# Fitting an antibody to a charged strand-and-loop surface

How can a binder grip a surface where acidic and basic side chains lie among aromatic rings and exposed backbone? Covering polar groups strips away their water, a cost that new interactions must repay. This is the problem posed by the target, a DUF6894 domain-containing protein from Devosia.

Target sequence: MPRYFFHVRDGQYLPDLSGTLCESDEQARAQAISAASEMIVQLGARFFDLRGWQMRVEEEGGRPLFTLYFSGLIVAAE

Starting antibody Fv: VH: QVQLVQSGAEVKKPGASVKVSCKASGYTFTSYGISWVRQAPGQGLEWMGVIYRGGITTYAQKLQGRVTMTTDTSTSTAYMELRSLRSDDTAVYYCARTGHEREIVWGQGTTVTVSS VL: DIQMTQSPSSLSASVGDRVTITCRASEDIGFFLSWYQQKPGKAPKLLIYAAKILQTGVPSRFSGSGSGTDFTLTISSLQPEDFATYYCQQRDNGYTFGQGTKLEIK

Predicted starting complex, target first:
């Protein structure tokens, strides 16, 4: 069962040193969405203080899979 | 002990091909990729490409079309073949076990000399 | 391919000096950068991975810093055995190297 690493950038780089076992690349994509959602919920409104949020996923053998990007833009009031 | 042992030195003519082998031991071969790096005399390190788990490859743009990387899981051996050799392909060729963060284990290097 | 530019290309220093080598990536590579030491006739030796994590067995006088596009390798008190060529390597997309920095000990 391959191990996947979910590295986060939320204003600073947070490497995933432990990784997570997933049955497939497809399961890793689902895990990434689930983990990102939980982390963004925990940020709450502070999410808008970031200059973007991203998660890069790679498998243990070194192959990169994808990067998730999340951002929000507050429209300025006059 | 994790070890990568490469095939011996080669002397080739321009236009020929070379195939360098890299035999792995001391770890689960199918769990990690193999990266290939060369170094021309007196020059810096040049990344050539990588073969990941499952045989998925990525090659340096400069070498695309001339290089093929393969593995034989039954013998725990990686191969790098460079075709249409030129004199500026003269170099020491290294294999290295790659992972998600780093390459700790390197082969001893294989000298390939291309001369007319 | 991501280009890696090292500075300086060569450097002379004395034992005990603090030495700094820089590496710039052509695009944001996050923290996916390694530093290698290579002595003549030998394969490269990993010093630093993930920009700032010291590889096991590497002396603590070596340190790494930076993220994004700008990275630094520092040797806090140069020793005679540190004569070598140093390479940065990005690992974000492909595994391309900088051109190297040759460190000569006076």
């Amino acid at each position: 069962m391959p191990r996947y690493f979910f590295h986060v950038r939320d204003g600073q780089y947070l490497p995933d040193l432990s990784g997570t076992l997933c049955e497939s690349d497809e399961q890793a994509r689902a895990q990434a969405i689930s983990a990102a959602s939980e982390m963004i919920v925990q940020l709450g409104a502070r999410f808008f203080d970031l200059r973007g949020w991203q998660m890069r996923v790679e498998e243990e053998g070194g192959r990169p899979l994808f990067t998730l990007y999340f951002s929000g833009l507050i429209v300025a009031a006059e | 002990q994790v070890q990568l042992v490469q095939s011996g030195a080669e002397v080739k003519k321009p236009g020929a091909s070379v195939k360098v082998s890299c035999k792995a031991s001391g770890y689960t071969f199918t769990s990690y990729g193999i990266s290939w790096v060369r170094q021309a005399p007196g020059q810096g390190l040049e990344w050539m490409g990588v073969i990941y788990r499952g045989g998925i490859t990525t090659y340096a743009q400069k070498l695309q079309g001339r290089v093929t990387m393969t593995t034989d899981t039954s013998t725990s051996t990686a191969y790098m073949e460079l075709r249409s050799l030129r004199s500026d392909d003269t170099a020491v060729y290294y294999c290295a076990r790659t992972g998600h963060e780093r390459e700790i284990v390197w082969g001893q290097g294989t000298t390939v000399t291309v001369s007319s | 391919d991501i280009q890696m530019t090292q500075s300086p290309s060569s450097l002379s220093a004395s034992v005990g000096d603090r030495v700094t080598i820089t590496c710039r990536a052509s695009e944001d590579i996050g923290f996916f950068l390694s530093w290698y030491q290579q002595k003549p006739g030998k394969a490269p030796k990993l010093l630093i991975y993930a920009a700032k994590i010291l590889q096991t067995g590497v002396p603590s006088r070596f340190s790494g810093s930076g993220s994004g596009t700008d990275f630094t390798l520092t040797i806090s008190s140069l020793q005679p055995e540190d004569f070598a060529t140093y390479y940065c390597q990005q690992r974000d997309n492909g595994y391309t190297f900088g051109q190297g920095t040759k460190l000569e000990i006076k």

All structures and binding effects here are computed, not measured. Binder residues carry H: (heavy) or L: (light), target residues have no prefix, and numbering is sequential along each chain. Every round edits the baseline, the best design so far.

## Round 1: H:S31T and H:I56Q

Problem: How do these edits change predicted affinity?

Solution: Predicted affinity rises, and both edits enter the baseline. In CDR-H1, H:S31 only grazes the target's E60 and G61, whereas threonine, with its extra methyl, rests against E60. Neighbouring H:Y32 also gains packing and a hydrogen bond there. In CDR-H2, H:Q56 lies against R63 as isoleucine did. A closer fit around E60 may explain the gain, though neither edit is tested alone.

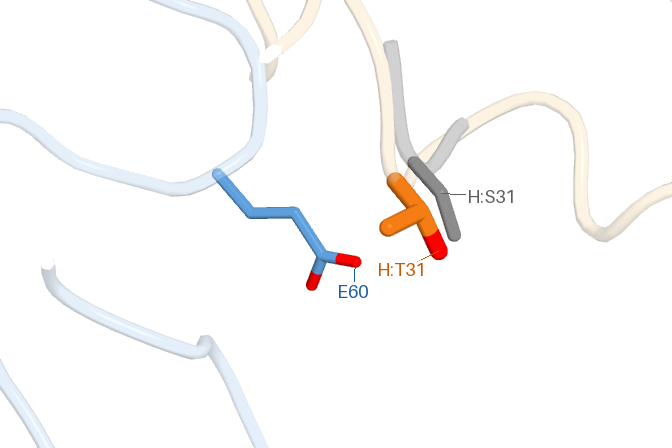
H:S31T beside target E60, with the old side chain gray, the new one orange and the target blue. Here and below, any dashes link polar atoms that lie close in one sampled model; the text follows the consensus of the predictions, so the two can differ.

## Round 2: H:T98I, H:G99A and H:E101H

Problem: What happens to binding with these CDR-H3 edits?

Solution: Predicted binding stays about level, so the baseline stands. H:I98 and H:A99 remain marginal contacts. H:E101 sits near the like-charged E58, while its histidine replacement packs and hydrogen-bonds with target H7. Elsewhere, H:R53 approaches the positive R63, perhaps offsetting any benefit.

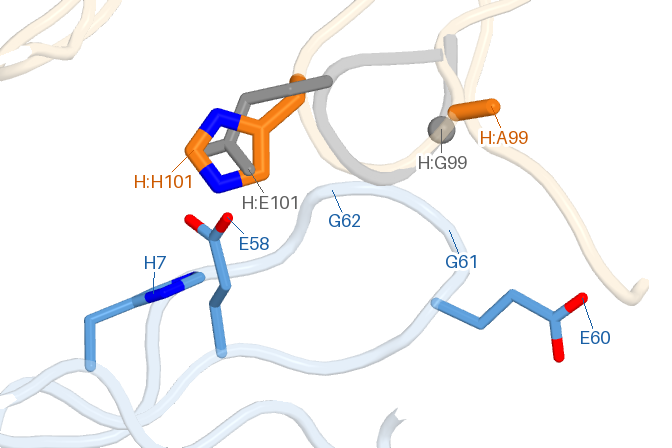
H:E101H and H:G99A with target H7, E58 and E60 to G62.

## Round 3: H:H100V and L:G30E

Problem: Would this variant bind better or worse than the baseline?

Solution: Worse, by prediction, and it is dropped. In CDR-H3, H:V100 keeps histidine's F5 contact and backbone hydrogen bond with E60, adding packing against E58 and E60. In CDR-L1, L:E30 reaches R9 and hydrogen-bonds to Q54, where glycine merely brushed Y13. Apart from H:R53 nearing R63, the contacts do not explain the loss.

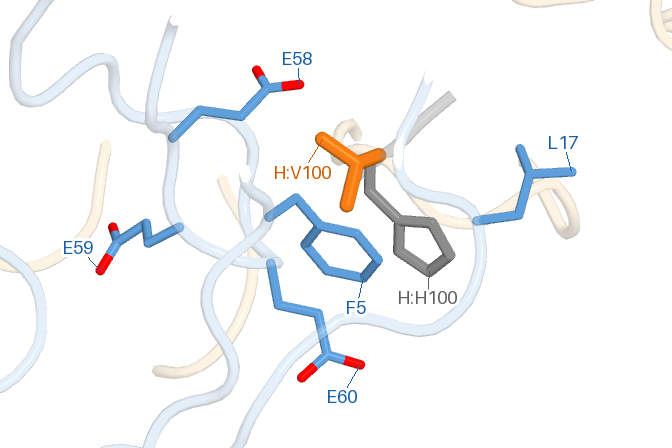
H:H100V with target F5, E58 and E60.

## Round 4: H:T98I and L:D92H

Problem: Which way does this pair move predicted affinity?

Solution: Predicted affinity falls steeply, and neither edit is kept. In the baseline, L:D92 of CDR-L3 holds R56 through a salt bridge and a backbone hydrogen bond, while H:T98 hardly meets the target. The variant cannot be placed reliably, so its contacts are unknown. Since H:T98I is tolerated in round 2, suspicion falls on the histidine.

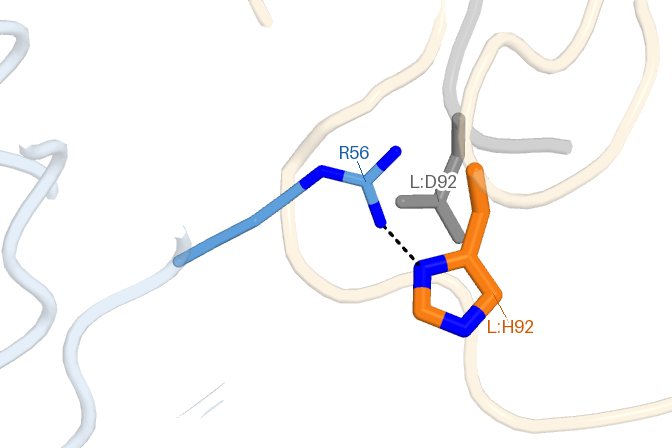
L:D92H beside target R56.

## Round 5: H:H100Y and H:E101Y

Problem: What happens to binding when CDR-H3 carries these tyrosines?

Solution: Binding is expected to deteriorate, so the baseline stays. H:Y100 touches target F5, H7 and E58, and H:Y101 replaces repulsion from E58 with a hydrogen bond to H7. However, position 100 loses its backbone bond with E60, and H:R53 nears R63. The rings may gain contact at the expense of backbone fit.

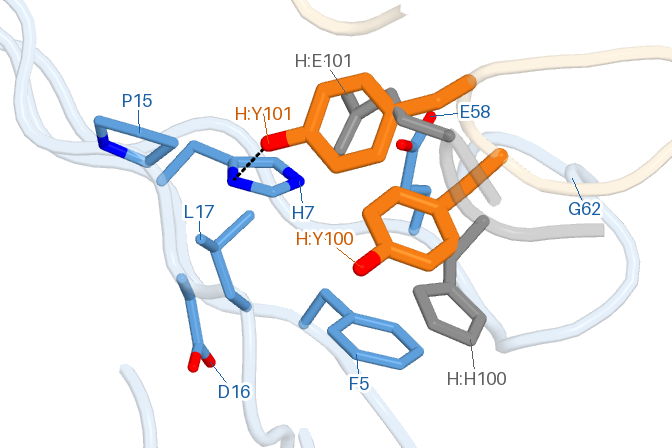
H:H100Y and H:E101Y with target F5, H7 and E58.

## Round 6: H:T31N, H:Y52L and H:R53M

Problem: Would these edits give a better or worse binder?

Solution: Far worse in the prediction, and all are discarded. The baseline sets H:T31 against E60 and, from CDR-H2, H:Y52 across G62 to P64 and H:R53 against P2 and E59. No dependable complex emerges for the variant. Losing a broad ring and a positive charge near E59 could both matter, but the effects cannot be separated.

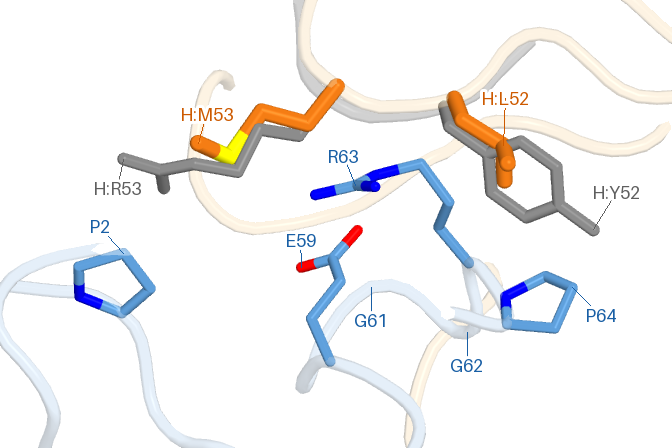
H:Y52L and H:R53M laid onto the baseline's pose, with target P2, E59 and G61 to P64.

## Round 7: H:T31I, H:Y32K and L:F32W

Problem: What change in predicted affinity follows?

Solution: Predicted affinity falls, and the baseline remains. H:I31 gives up threonine's E60 contact, H:K32 trades tyrosine's hydrogen bond for a salt bridge with E60, and H:H100 loses its backbone bond there. In CDR-L1, L:W32 adds Y13 to the existing contacts with target H7 and R56. These additions apparently cannot repay the disturbance around E60.

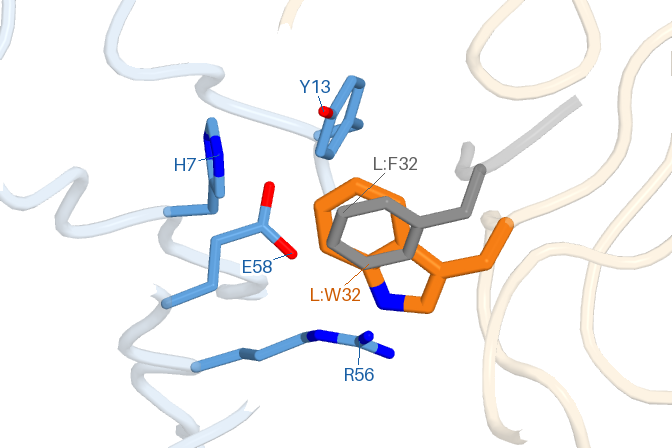
L:F32W with target H7, Y13, R56 and E58.

## Round 8: H:G33I and H:Q56I

Problem: How does binding respond to these isoleucines?

Solution: Modelled binding deteriorates sharply, and both are dropped. In the baseline, H:G33 of CDR-H1 skims G61 and H:Q56 meets R63; the variant's placement is uncertain. Because H:I56 simply restores the starting residue, the likelier cause is a branched side chain where glycine left room for the target loop.

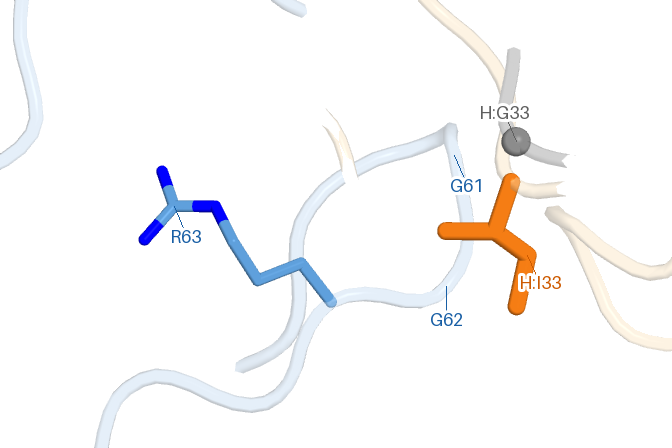
H:G33I with target G61, G62 and R63.

## Round 9: H:G99N and L:F31G

Problem: Would this pair bind better or worse than the baseline?

Solution: Neither: predicted binding is about the same, and the baseline holds. H:N99 remains peripheral. Removing the L:F31 ring from CDR-L1 sacrifices packing on target H7, Y13 and P15, and H:R53 nears R63. A new L:D92 salt bridge to R9 and an H:H100 hydrogen bond to the E60 backbone may compensate.

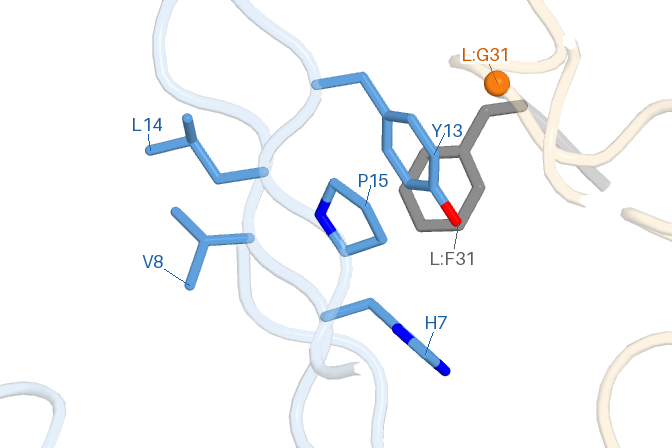
L:F31G with target H7, Y13 and P15.

## Round 10: H:T98Y and H:G99L

Problem: How does predicted affinity respond to this CDR-H3 pair?

Solution: Predicted affinity drops greatly, so neither is retained. The small original residues lightly touch the turn from E60 to G62, and the variant has no trustworthy bound arrangement. Enlarging both together may crowd that turn or reshape CDR-H3.

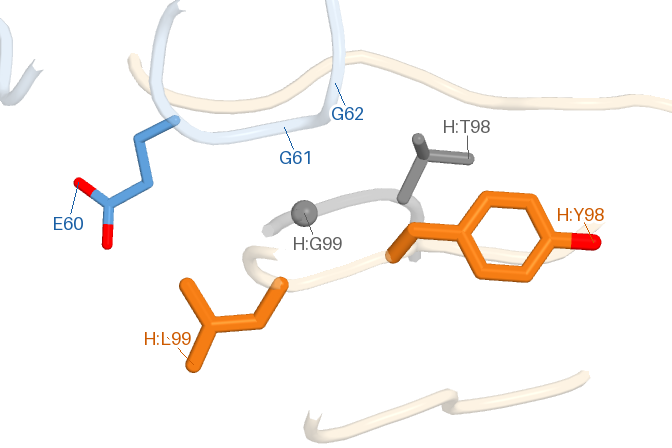
H:G99L and H:T98Y with target E60, G61 and G62.

## Round 11: H:G33I and L:Y95W

Problem: What becomes of binding with these edits?

Solution: Binding is predicted to weaken severely, leaving the baseline in place. H:G33 and CDR-L3's L:Y95 just graze G61 and G62, respectively, and their replacements cannot be located with confidence. Another large loss with H:G33I suggests that glycine matters, although tryptophan may contribute.

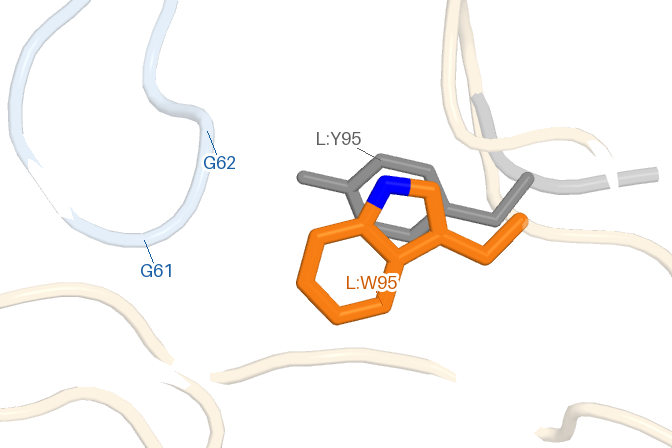
L:Y95W with target G61 and G62.

## Round 12: H:H100L and L:G30I

Problem: Would this variant bind more or less tightly than the baseline?

Solution: Far less tightly, as modelled, and it is set aside. H:H100 meets F5 and bonds to the E60 backbone, while L:G30 brushes Y13. Leucine might fit poorly, or isoleucine might strain CDR-L1, but without a credible complex the cause stays open.

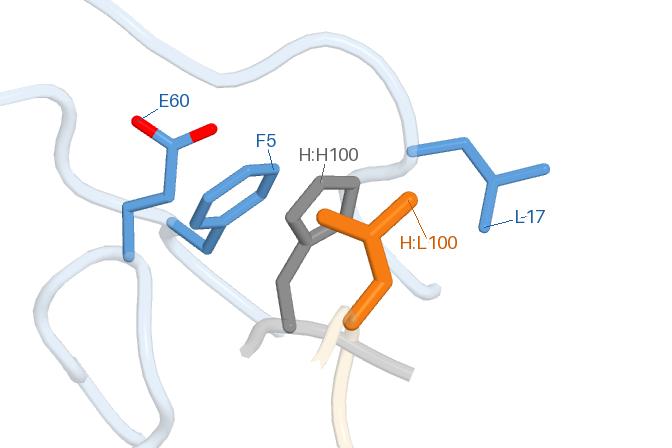
H:H100L with target F5, L17 and E60.

## Round 13: H:R53N and H:T98Y

Problem: What do these edits do to predicted affinity?

Solution: Predicted affinity falls, and the baseline is unchanged. H:N53 hydrogen-bonds to E59 but lacks arginine's packing against P2 and E59. H:Y98 scarcely reaches G61, and H:Q56 loses its R63 contact. A looser CDR-H2 grip is a plausible cause.

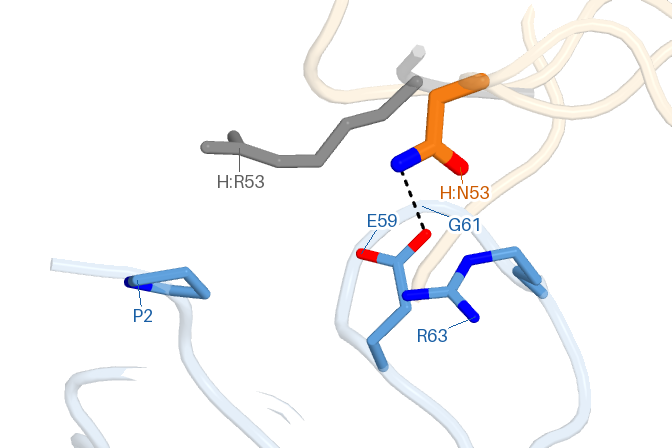
H:R53N with target P2, E59, G61 and R63.

## Round 14: H:H100V and H:R102G

Problem: What happens to binding when CDR-H3 carries this pair?

Solution: Predicted binding improves, making this the baseline. H:V100 again keeps the F5 contact and E60 backbone bond while adding packing against E58 and E60. Position 102 has no stable target contact before or after. Valine makes the same contacts in round 3, which loses, so its companion edit appears to matter. Glycine may help the loop settle.

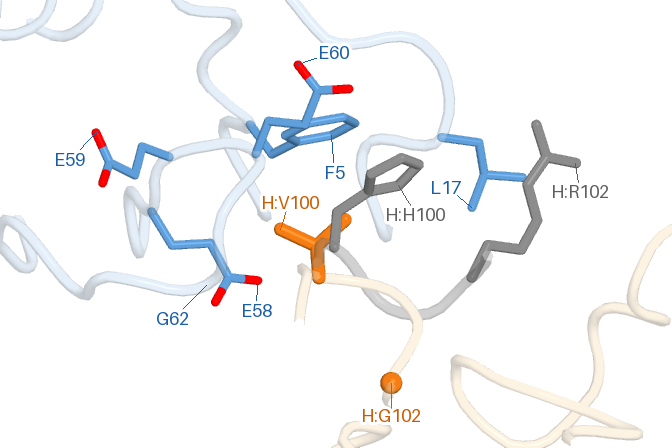
H:H100V and H:R102G with target F5, E58 and E60.

## Round 15: L:G30E and L:N93D

Problem: How would a variant with these acidic residues compare with the baseline?

Solution: It is predicted to bind about equally well, and the edits are not adopted. L:E30 turns a glancing Y13 contact into packing, forms a salt bridge with R9 and hydrogen-bonds to Q54. Position 93 in CDR-L3 makes no lasting contact either way. The cost of dehydrating glutamate may cancel its new bonds.

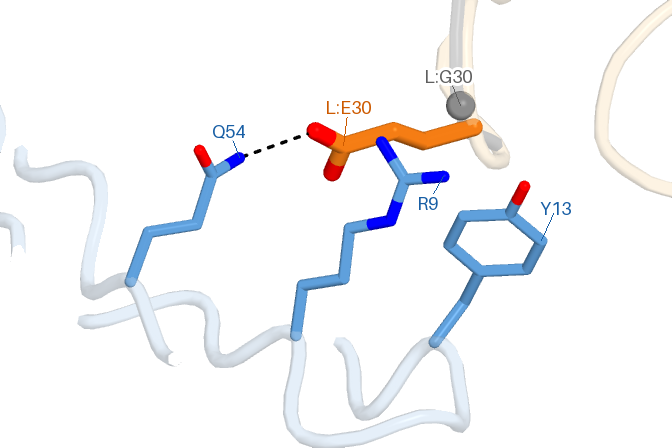
L:G30E with target R9, Y13 and Q54.

## Round 16: H:E103M, L:Q55H and L:D92F

Problem: How does predicted affinity shift with these edits?

Solution: Predicted affinity rises, and all three are kept. L:F92 retains the backbone hydrogen bond to R56 and replaces the salt bridge with packing, a role suited to an aromatic ring beside arginine. Adjacent L:R91 gains a salt bridge with E58. The edited positions in CDR-H3 and CDR-L2 have no persistent target contact before or after. Removing two negative charges may also suit this glutamate-rich site, but no edit is isolated.

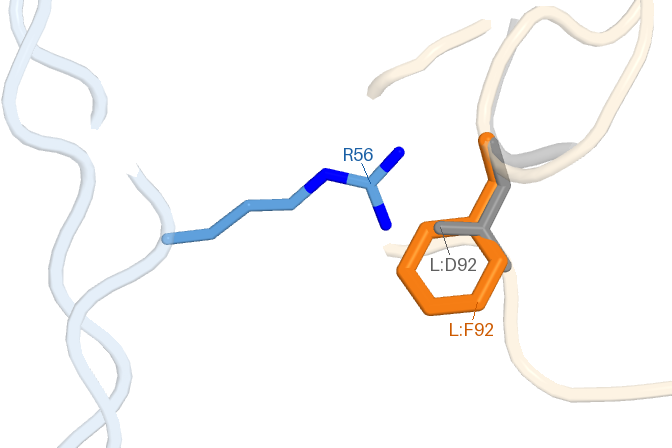
L:D92F beside target R56.

## The resulting design

The best design comes from round 16 and is predicted to bind far better than the start, in a confidently modelled complex. It carries H:S31T, H:I56Q, H:H100V, H:R102G, H:E103M, L:Q55H and L:D92F.

Final sequence: VH: QVQLVQSGAEVKKPGASVKVSCKASGYTFTTYGISWVRQAPGQGLEWMGVIYRGGQTTYAQKLQGRVTMTTDTSTSTAYMELRSLRSDDTAVYYCARTGVEGMIVWGQGTTVTVSS VL: DIQMTQSPSSLSASVGDRVTITCRASEDIGFFLSWYQQKPGKAPKLLIYAAKILHTGVPSRFSGSGSGTDFTLTISSLQPEDFATYYCQQRFNGYTFGQGTKLEIK

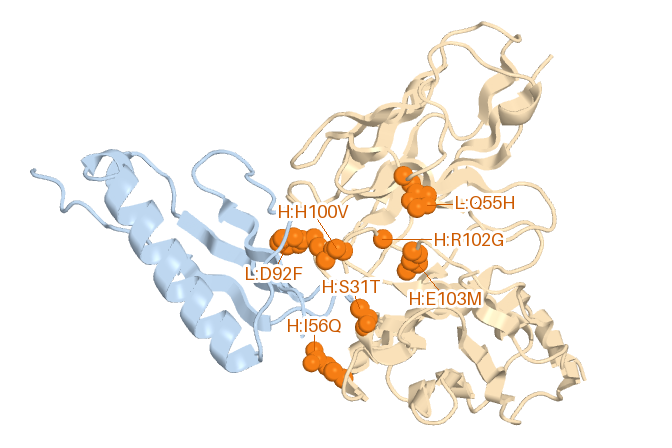
The final complex, with the target pale blue, the binder pale orange and side chains that differ from the start as orange spheres.

## What this target wants

The predictions favor a close heavy-chain fit around the target's E58 to P64 segment. H:T31 and H:G33 make backbone bonds with G61, and H:Y32 hydrogen-bonds to E60. Compact H:V100, paired with H:G102, meets F5 while bonding to the E60 backbone. CDR-H2 supplies an aromatic H:Y52 over the loop, a long, positive H:R53 for E59 and H:Q56 against R63.

On the light chain, they favor aromatic L:F32 and L:F92 around R56, with complementary charges at L:D28 for R9 and L:R91 for E58. The L:F31 ring seems less essential.

They disfavor combinations that put bulk at H:33 or at both H:98 and H:99, replace H:Y52 and H:R53, place histidine at L:92, or lose the E60 backbone bond. Extra contacts alone do not ensure better predicted binding.